Mutating an antibody Fv against lipoprotein LpqH

The target is lipoprotein LpqH from Mycobacteriaceae: MLTAKGPVQCTDDASGIRTIKVGPDSEYTAEVTSDENFSVVKMDFGVVDGVPMQVRTSGGTVPAQGRKSGNSYSIVGTAQGTDPSTKSVVKKDFKFEATCP

The starting Fv, with heavy (H:) and light (L:) chains each numbered sequentially: VH: DVQLQESGPSLVKPSQTLSLTCSVTGDSSTSDDWSWIRKFPGNRLEYMGYVDSEGDPSYNPSLKSRISITRDTSKNQYYLDLNSVTTEDTATYYCANDGGDYWGQGTLVTVSA VL: DIVLTQSPATLSVTPGNSVSLSCRASQSVDFELHWYQQKSHESPRLLIKYVALLLSGIPSRFRGRGRGTRFRLSINSVETEDFGMYFCQQKDDSSSTFGGGTKLEIK

Computed backbone of the complex, before any changes:
Amino acid sequence: MLTAKGPVQCTDDASGIRTIKVGPDSEYTAEVTSDENFSVVKMDFGVVDGVPMQVRTSGGTVPAQGRKSGNSYSIVGTAQGTDPSTKSVVKKDFKFEATCP
Amino acid sequence: DVQLQESGPSLVKPSQTLSLTCSVTGDSSTSDDWSWIRKFPGNRLEYMGYVDSEGDPSYNPSLKSRISITRDTSKNQYYLDLNSVTTEDTATYYCANDGGDYWGQGTLVTVSA
Amino acid sequence: DIVLTQSPATLSVTPGNSVSLSCRASQSVDFELHWYQQKSHESPRLLIKYVALLLSGIPSRFRGRGRGTRFRLSINSVETEDFGMYFCQQKDDSSSTFGGGTKLEIK
């Protein structure tokens, strides 16, 4: 399981998307809507054990479940990537928890 | 596709160690986590624990004193050892990736004198 | 220790009708609740992760909902291939438990 831990940085853009980065190198990224109708737009976990890992959109749907309580976020789902050395698909469940300052 | 196959004895005597092997073939990933689950007579499922990609296990607390889950990445094999078995350990044993996408066919182990 | 209570224990249904299966947790599990199907002489099959996320290849007549302690699996227009056992599972970083199951059988 991928677990996002470490320093949290949050930025808002003009289109109403909040970007939440977690980790000492900000390697774990969530993009979420910043309004009252919370939804997950994108998840990217960078390179994990040599494999770029992200949540793949299927049919316009981001397969992740999440909630927001104040500035605290909890998102779960399954990240996927292709191992560049073996060409095998890698799937890992994740838990992304962060509190924006 | 990934295929899992459990192997080991079908009959074990009380007080002995139950030892099972999960062999994984196909497009498997060494970065996956692998778990053992058992199904008792009467259709009750029990999650036994897993071993992660680095070889570190996590166990069901009710079994922690007598369970060991290990891996041999070079053979793509995963092992369950359950010590000091009793007739209450009679069950069908499954290996699976921890995400639950892939399951073995299961192997019935009977613990009987 | 989290206990998952599934009800009913047995649900008899005529194909074409819709059903809802219940899973209740003894304490909050947030979204960390998954659903499995197990037919006779087969291994468990994961249907739904994280309450509502259907796995690839699972028919859209299956739908999950809930949060916290109360969860439901719905099957719209039950087909003959749907009969069997259904289990909910809670899984976090340190532990996992299964519910006692609901047997879906032909009426």
């Amino acid at each position: 399981m991928l677990t996002a831990k470490g320093p949290v940085q949050c930025t808002d853009d003009a289109s109403g998307i909040r970007t939440i980065k977690v980790g000492p190198d900000s390697e774990y990224t969530a993009e979420v809507t910043s309004d009252e109708n919370f939804s997950v737009v994108k998840m990217d976990f960078g390179v994990v054990d040599g494999v770029p890992m992200q949540v793949r959109t299927s049919g316009g749907t981001v397969p992740a479940q999440g909630r927001k309580s104040g500035n605290s976020y909890s998102i779960v789902g399954t990240a996927q990537g292709t191992d560049p050395s073996t060409k095998s698909v890698v799937k890992k469940d994740f838990k992304f928890e962060a509190t924006c300052p | 596709d990934v295929q899992l196959q459990e192997s080991g004895p079908s009959l074990v005597k009380p007080s002995q160690t139950l030892s099972l092997t999960c062999s994984v073939t196909g497009d498997s990933s060494t970065s996956d986590d692998w778990s053992w689950i058992r199904k008792f007579p009467g259709n009750r499922l029990e999650y036994m624990g897993y071993v992660d990609s680095e070889g570190d296990p996590s166990y069901n607390p009710s079994l922690k004193s007598r369970i060991s889950i290990t891996r041999d990445t070079s053979k793509n094999q995963y092992y369950l050892d359950l010590n000091s078995v009793t007739t209450e350990d009679t069950a069908t044993y499954y290996c699976a990736n921890d995400g639950g996408d892939y399951w073995g066919q299961g192997t019935l182990v009977t613990v009987s004198a | 220790d989290i206990v998952l209570t599934q009800s009913p224990a047995t649900l008899s249904v005529t194909p074409g009708n819709s059903v809802s299966l219940s899973c209740r947790a003894s304490q909050s599990v947030d979204f960390e609740l998954h659903w499995y199907q197990q037919k006779s002489h087969e291994s468990p099959r994961l249907l739904i992760k994280y309450v509502a996320l259907l796995l690839s290849g699972i028919p859209s007549r299956f739908r999950g909902r809930g949060r916290g302690t109360r969860f439901r699996l719905s099957i719209n227009s039950v087909e003959t291939e749907d009969f069997g056992m259904y289990f909910c599972q809670q899984k976090d970083d340190s532990s996992s438990t299964f519910g006692g199951g609901t047997k879906l059988e032909i009426k």

All structures and binding effects described here come from computation rather than experiment.

Trial 1: What does L:K49N + L:L53V do to the starting design?

Prediction: The pair is expected to destabilize the complex severely. In the starting design, framework residue L:Lys49 forms a salt bridge with target Asp93, while L:Leu53 in CDR-L2 rests against target Pro63, Ala64 and Gln65. The variant cannot be placed reliably, so losing the charge and shortening the leucine are only possible causes. The starting design remains the parent, the one on which the next trial builds.

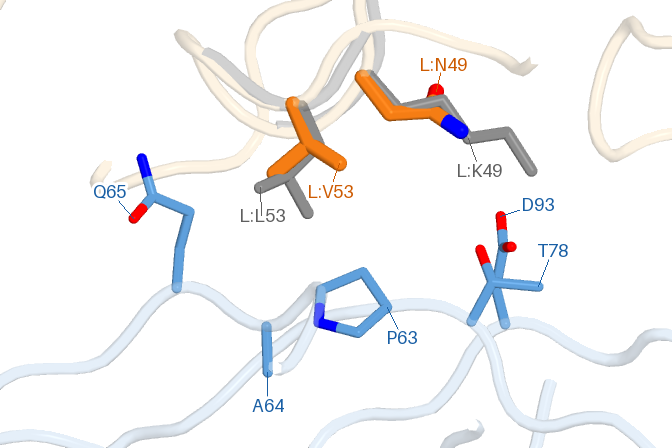
L:K49N + L:L53V overlaid on the parent's pose near target Pro63, Gln65 and Asp93, with old side chains gray, new ones orange and target residues blue. Dashes in these pictures mark polar contacts in a single prediction; the discussion ignores those that don't recur across predictions.

Trial 2: How does L:Y50F + L:L55E fare?

Prediction: This is a better predicted binder and becomes the parent. In CDR-L2, L:Phe50 keeps the tyrosine's packing against target Val76, Gly77 and Asp93 and its backbone hydrogen bond to Gln65, though packing with Gln65 drops away here. The hydroxyl therefore seems dispensable. L:55 has no consistent target contact before or after, and the contacts leave the gain unexplained.

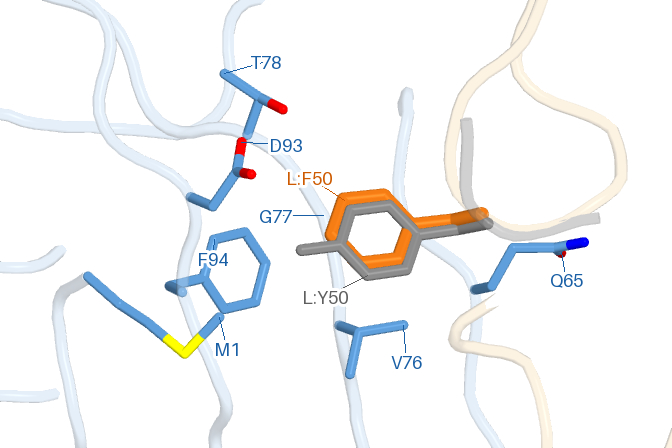
L:Y50F beside target Gln65, Val76, Gly77 and Asp93.

Trial 3: What happens with L:V51A + L:L53Y?

Prediction: The result is a poorer predicted binder and is dropped. L:Tyr53 extends the leucine's footprint to target Thr61 and Val62 and hydrogen bonds to the backbone of Val62 and Ala64. Meanwhile, L:Ala51 loses a faint contact with target Gln65, and L:Phe31 leaves target Arg67. A wider footprint for one residue need not improve the whole interface.

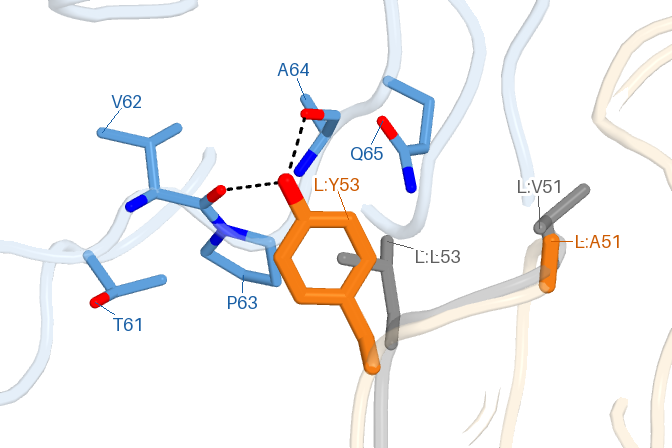
L:V51A + L:L53Y along target Thr61 to Gln65.

Trial 4: What is the effect of H:D33P + L:E32V + L:F50D?

Prediction: These mutations are predicted to destabilize the complex greatly, so the parent stays. No dependable pose emerges. In the parent, L:Glu32 pairs with target Lys95, L:Phe50 lies against target Asp93, and H:Asp33 only grazes the target. Removing a salt bridge, putting an acid beside an acid and constraining CDR-H1 with proline could each contribute.

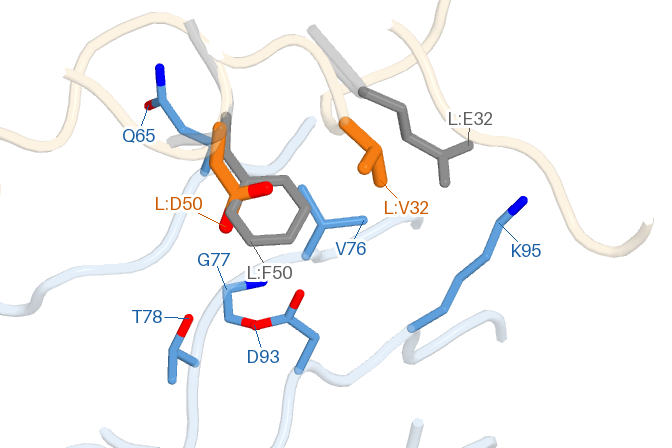
L:E32V + L:F50D overlaid on the parent's pose near target Val76, Asp93 and Lys95.

Trial 5: How does L:F31I + L:K49H compare with the parent?

Prediction: It is a far poorer predicted binder and is discarded. The mutations remove a CDR-L1 ring that covers target Gln65, Gly66 and Arg67, along with the lysine that pairs with target Asp93. Histidine is shorter than lysine and mostly uncharged at neutral pH, so it probably cannot sustain that salt bridge, although the variant's pose is too uncertain to tell.

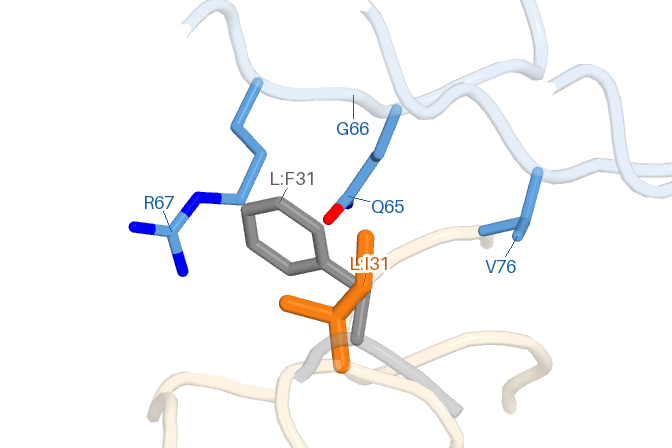
L:F31I with target Gln65, Gly66, Arg67 and Val76.

Trial 6: What comes of H:S31R + H:D32S + L:A52S?

Prediction: Modelled stability is essentially unchanged, and the parent is kept. In CDR-H1, H:Arg31 trades a backbone hydrogen bond to target Lys92 for a salt bridge with target Asp49, and H:Ser32 loses a marginal contact with Lys92. L:Ser52 adds a hydrogen bond to target Gln65. The gains and losses may simply cancel.

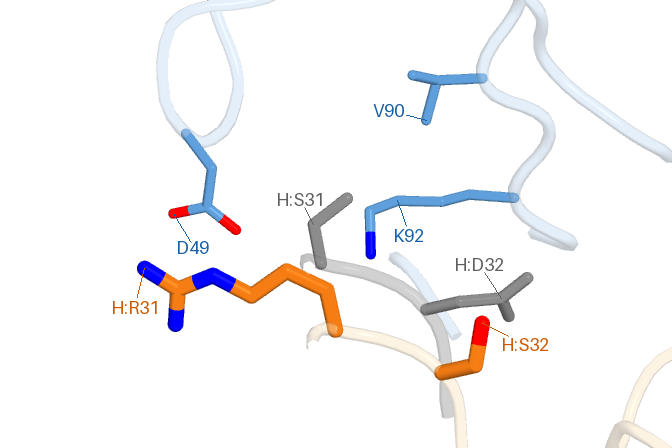
H:S31R + H:D32S near target Asp49, Val90 and Lys92.

Trial 7: What does H:G99V do?

Prediction: It is predicted to stabilize the complex and is carried forward. The CDR-H3 glycine only brushes target Asp93, whereas valine settles against target Lys91 and Lys92. H:Ser31 also gains contact with target Val90. Lysines have long hydrocarbon stems beneath their charged tips, which probably explains why a small hydrophobic side chain suits this charged stretch.

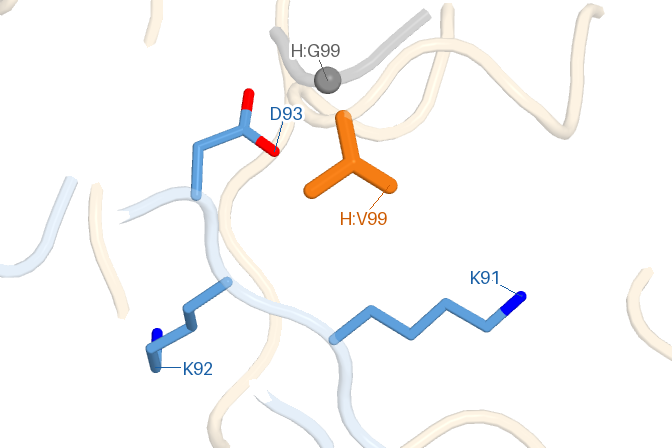
H:G99V beside target Lys91, Lys92 and Asp93.

Trial 8: What about L:F50P + L:V51I?

Prediction: Computed binding is much poorer, and neither mutation is kept. The variant has no trustworthy pose. Proline removes the aromatic ring that lies on target Val76, Gly77 and Asp93, and it may distort a backbone that hydrogen bonds to target Gln65. L:Val51 hardly reaches Gln65 in the parent, but its mutation could share the blame.

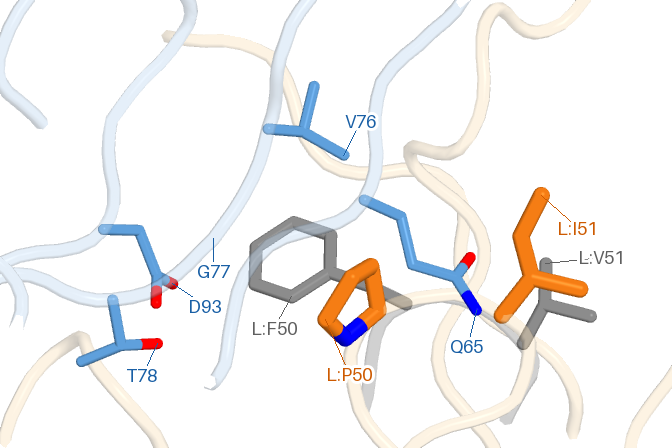
L:F50P + L:V51I with target Gln65, Val76, Gly77 and Asp93.

Trial 9: Where does H:S31G + L:F50Y + L:A52N lead?

Prediction: Expected binding is about level with the parent, which stays. L:Tyr50 hydrogen bonds to the backbone of target Gly77 but lets go of Gln65, which now bonds to L:Asn52. L:Lys91 gains a salt bridge with target Asp93. Possibly offsetting this, H:Gly31 loses the packing against target Val90, and heavy-chain hydrogen bonds to target Asp83 and Asp49 disappear.

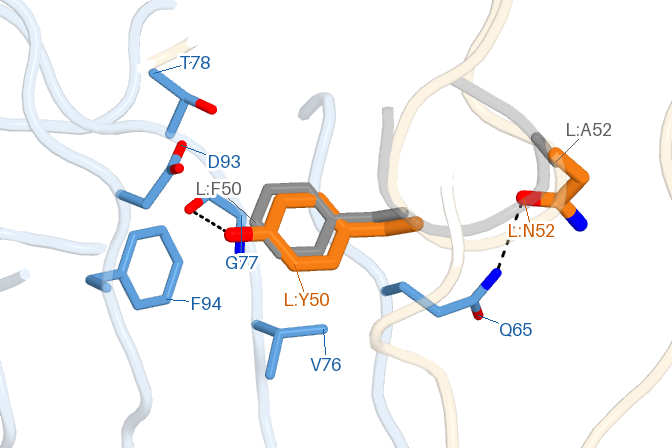
L:F50Y + L:A52N near target Gln65, Val76 and Gly77.

Trial 10: How does the complex respond to H:E54R + L:A52N?

Prediction: The pair is predicted to stabilize it, giving a new parent. H:Glu54 in CDR-H2 sits close to target Asp49, so arginine plausibly relieves a repulsion, even though it makes little direct contact here. L:Asn52 turns alanine's glancing contact with target Gln65 into a hydrogen bond, and L:Lys91 pairs with target Asp93. Neither mutation is tested alone, so the credit cannot be divided.

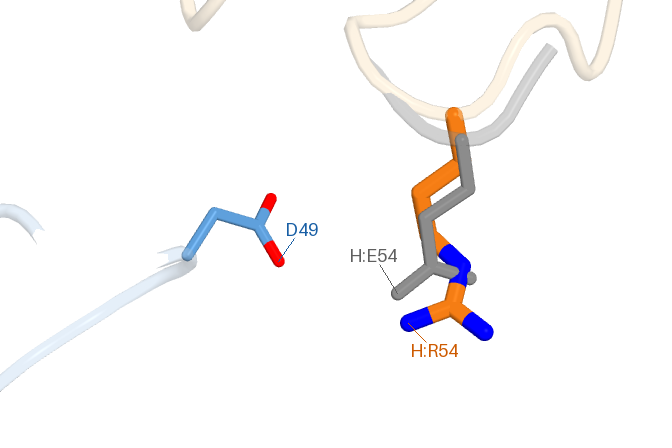
H:E54R near target Asp49.

Trial 11: What follows from L:K49L?

Prediction: This single mutation is predicted to destabilize the complex sharply and is rejected. Leucine only skims target Thr78, and target Asp93 loses its salt bridges with both L:Lys49 and L:Lys91. This is the cleanest evidence that the framework lysine matters, most likely through its charge, and it agrees with the asparagine and histidine variants.

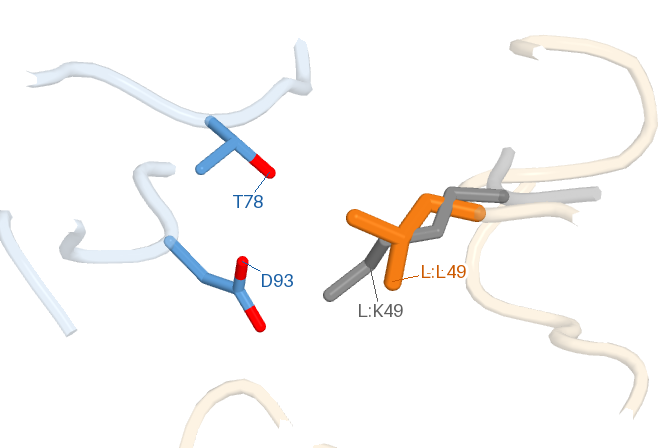
L:K49L with target Thr78 and Asp93.

Trial 12: How does H:S31G + L:F31L + L:F50Y turn out?

Prediction: It is a comparable predicted binder, and the parent is retained. L:Leu31 keeps contact with target Gln65 and Gly66 while exchanging Arg67 for Val76. L:Tyr50 preserves the ring's packing and makes a backbone hydrogen bond to target Gln65. H:Gly31 again gives up target Val90 but holds its backbone bond to Lys92. The three appear tolerated together.

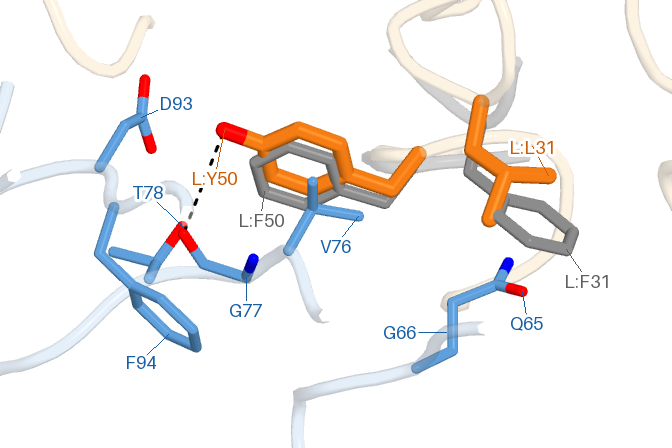
L:F31L + L:F50Y beside target Gln65, Gly66, Val76 and Asp93.

Trial 13: What is the result of H:D32G + L:D93M?

Prediction: The variant is a poorer predicted binder and is set aside. In CDR-L3, L:Met93 contacts target Thr3 where the aspartate contacted Met1. H:32 has only slight contacts either way, but its neighbours lose backbone hydrogen bonds to target Ser88 and Lys92, and the bond to target Asp83 moves from H:Ser29 to H:Ser31. Glycine may loosen CDR-H1, though the methionine could also be responsible.

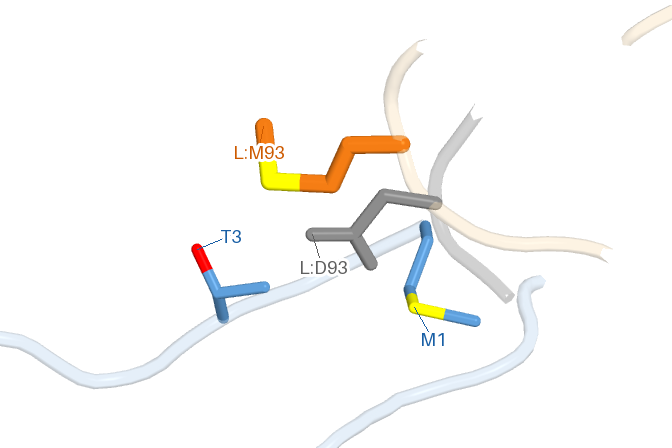
L:D93M near target Met1 and Thr3.

Trial 14: What happens with H:S29F + L:L53F?

Prediction: Computed stability hardly moves, so the parent stands. L:Phe53 adds target Gln65 to the leucine's contacts with Pro63 and Ala64. H:Phe29 loses the serine's hydrogen bond to target Asp83, but H:Ser28 steps in, bonding to target Asp83 and Thr86 as the loop's backbone bonds to Ser88 break. The loop seems to exchange one set of contacts for another.

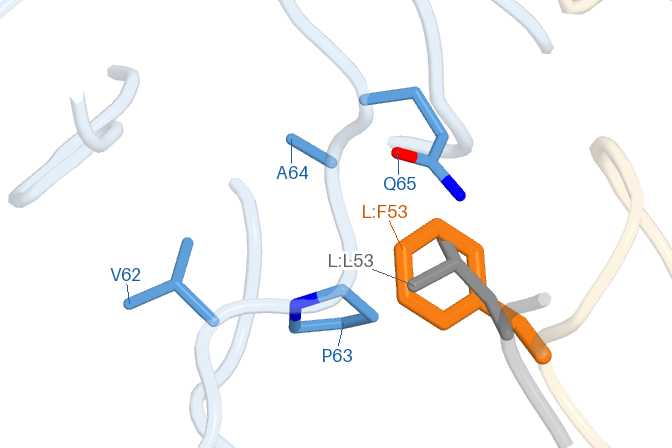
L:L53F along target Val62 to Gln65.

Trial 15: How does L:F50Q + L:D93M fare?

Prediction: A large destabilization is predicted, and the pair is dropped. L:Gln50 contacts target Gln65, Val76 and Gly77 but no longer covers target Asp93, and L:Glu32 loses its salt bridge with target Lys95. L:Met93 scarcely reaches target Met1 and Thr3. Losing the ring is a plausible cause, but L:D93M also appears in another poorer variant.

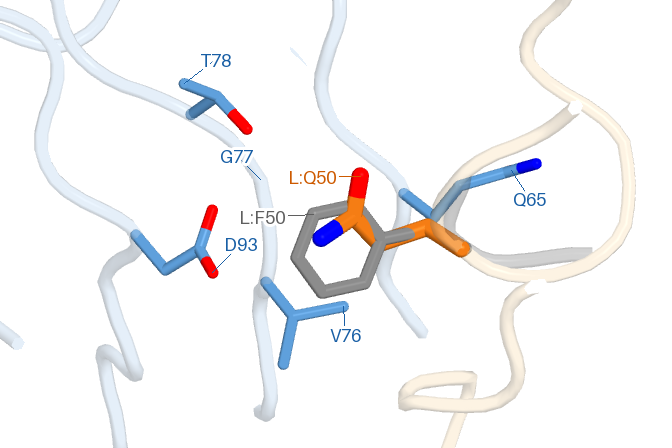
L:F50Q with target Gln65, Val76, Gly77 and Asp93.

Trial 16: What does H:S31Y + L:F31L + L:E32L do?

Prediction: The combination is predicted to stabilize the complex and becomes the parent. H:Tyr31 keeps the backbone bond to target Lys92 and spreads beyond Val90 onto Val51, Asp83 and Pro84. Both new leucines meet target Val76, with L:Leu31 leaving Gly66 and Arg67. L:Leu32 lies against target Lys95, whose salt bridge passes to L:Asp30. Extra nonpolar burial may outweigh the costs, which include L:Asp30 nearing target Glu97 and L:Lys91 losing its bridge to target Asp93. No single mutation can be credited.

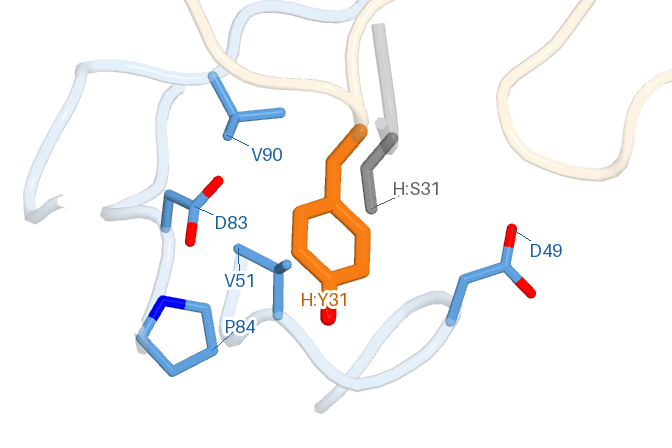
H:S31Y among target Asp49, Val51, Asp83, Pro84 and Val90.

The best design overall carries H:S31Y + H:E54R + H:G99V + L:F31L + L:E32L + L:Y50F + L:A52N + L:L55E. It is a far better predicted binder than the starting Fv, and its interface is modelled with confidence.

Its sequence is: VH: DVQLQESGPSLVKPSQTLSLTCSVTGDSSTYDDWSWIRKFPGNRLEYMGYVDSRGDPSYNPSLKSRISITRDTSKNQYYLDLNSVTTEDTATYYCANDVGDYWGQGTLVTVSA VL: DIVLTQSPATLSVTPGNSVSLSCRASQSVDLLLHWYQQKSHESPRLLIKFVNLLESGIPSRFRGRGRGTRFRLSINSVETEDFGMYFCQQKDDSSSTFGGGTKLEIK

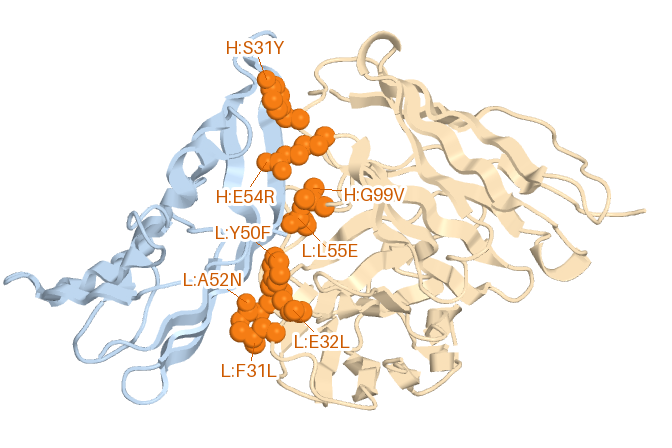
The whole final complex, with the target pale blue, the binder pale orange and side chains that differ from the start as orange spheres.

So what does LpqH want from a binder? On the light chain, the predictions favor a lysine at L:49 facing target Asp93 and an aromatic ring, phenylalanine or tyrosine, at L:50 over target Val76 and Gly77. Around these, the best design places leucines at L:31 and L:32 against target Val76, a hydrogen-bonding side chain at L:52 for target Gln65, and a hydrophobic one at L:53 over target Pro63 and Ala64. L:Asp30 pairs with target Arg67 and Lys95.

On the heavy chain, the predictions favor a small hydrophobic residue at H:99 against target Lys91 and Lys92, whose charges are met by H:Asp101 and H:Asp33. Tyrosine at H:31 for the patch around target Val90 and arginine at H:54 near target Asp49 also look favorable, although each arrives alongside other mutations.

Above all, the predictions argue against replacing L:Lys49. With less certainty, since the evidence comes from combined mutations, they also discourage a nonaromatic residue at L:50, methionine at L:93, and changes that cost CDR-H1 its backbone bonds to both Ser88 and Lys92 of the target.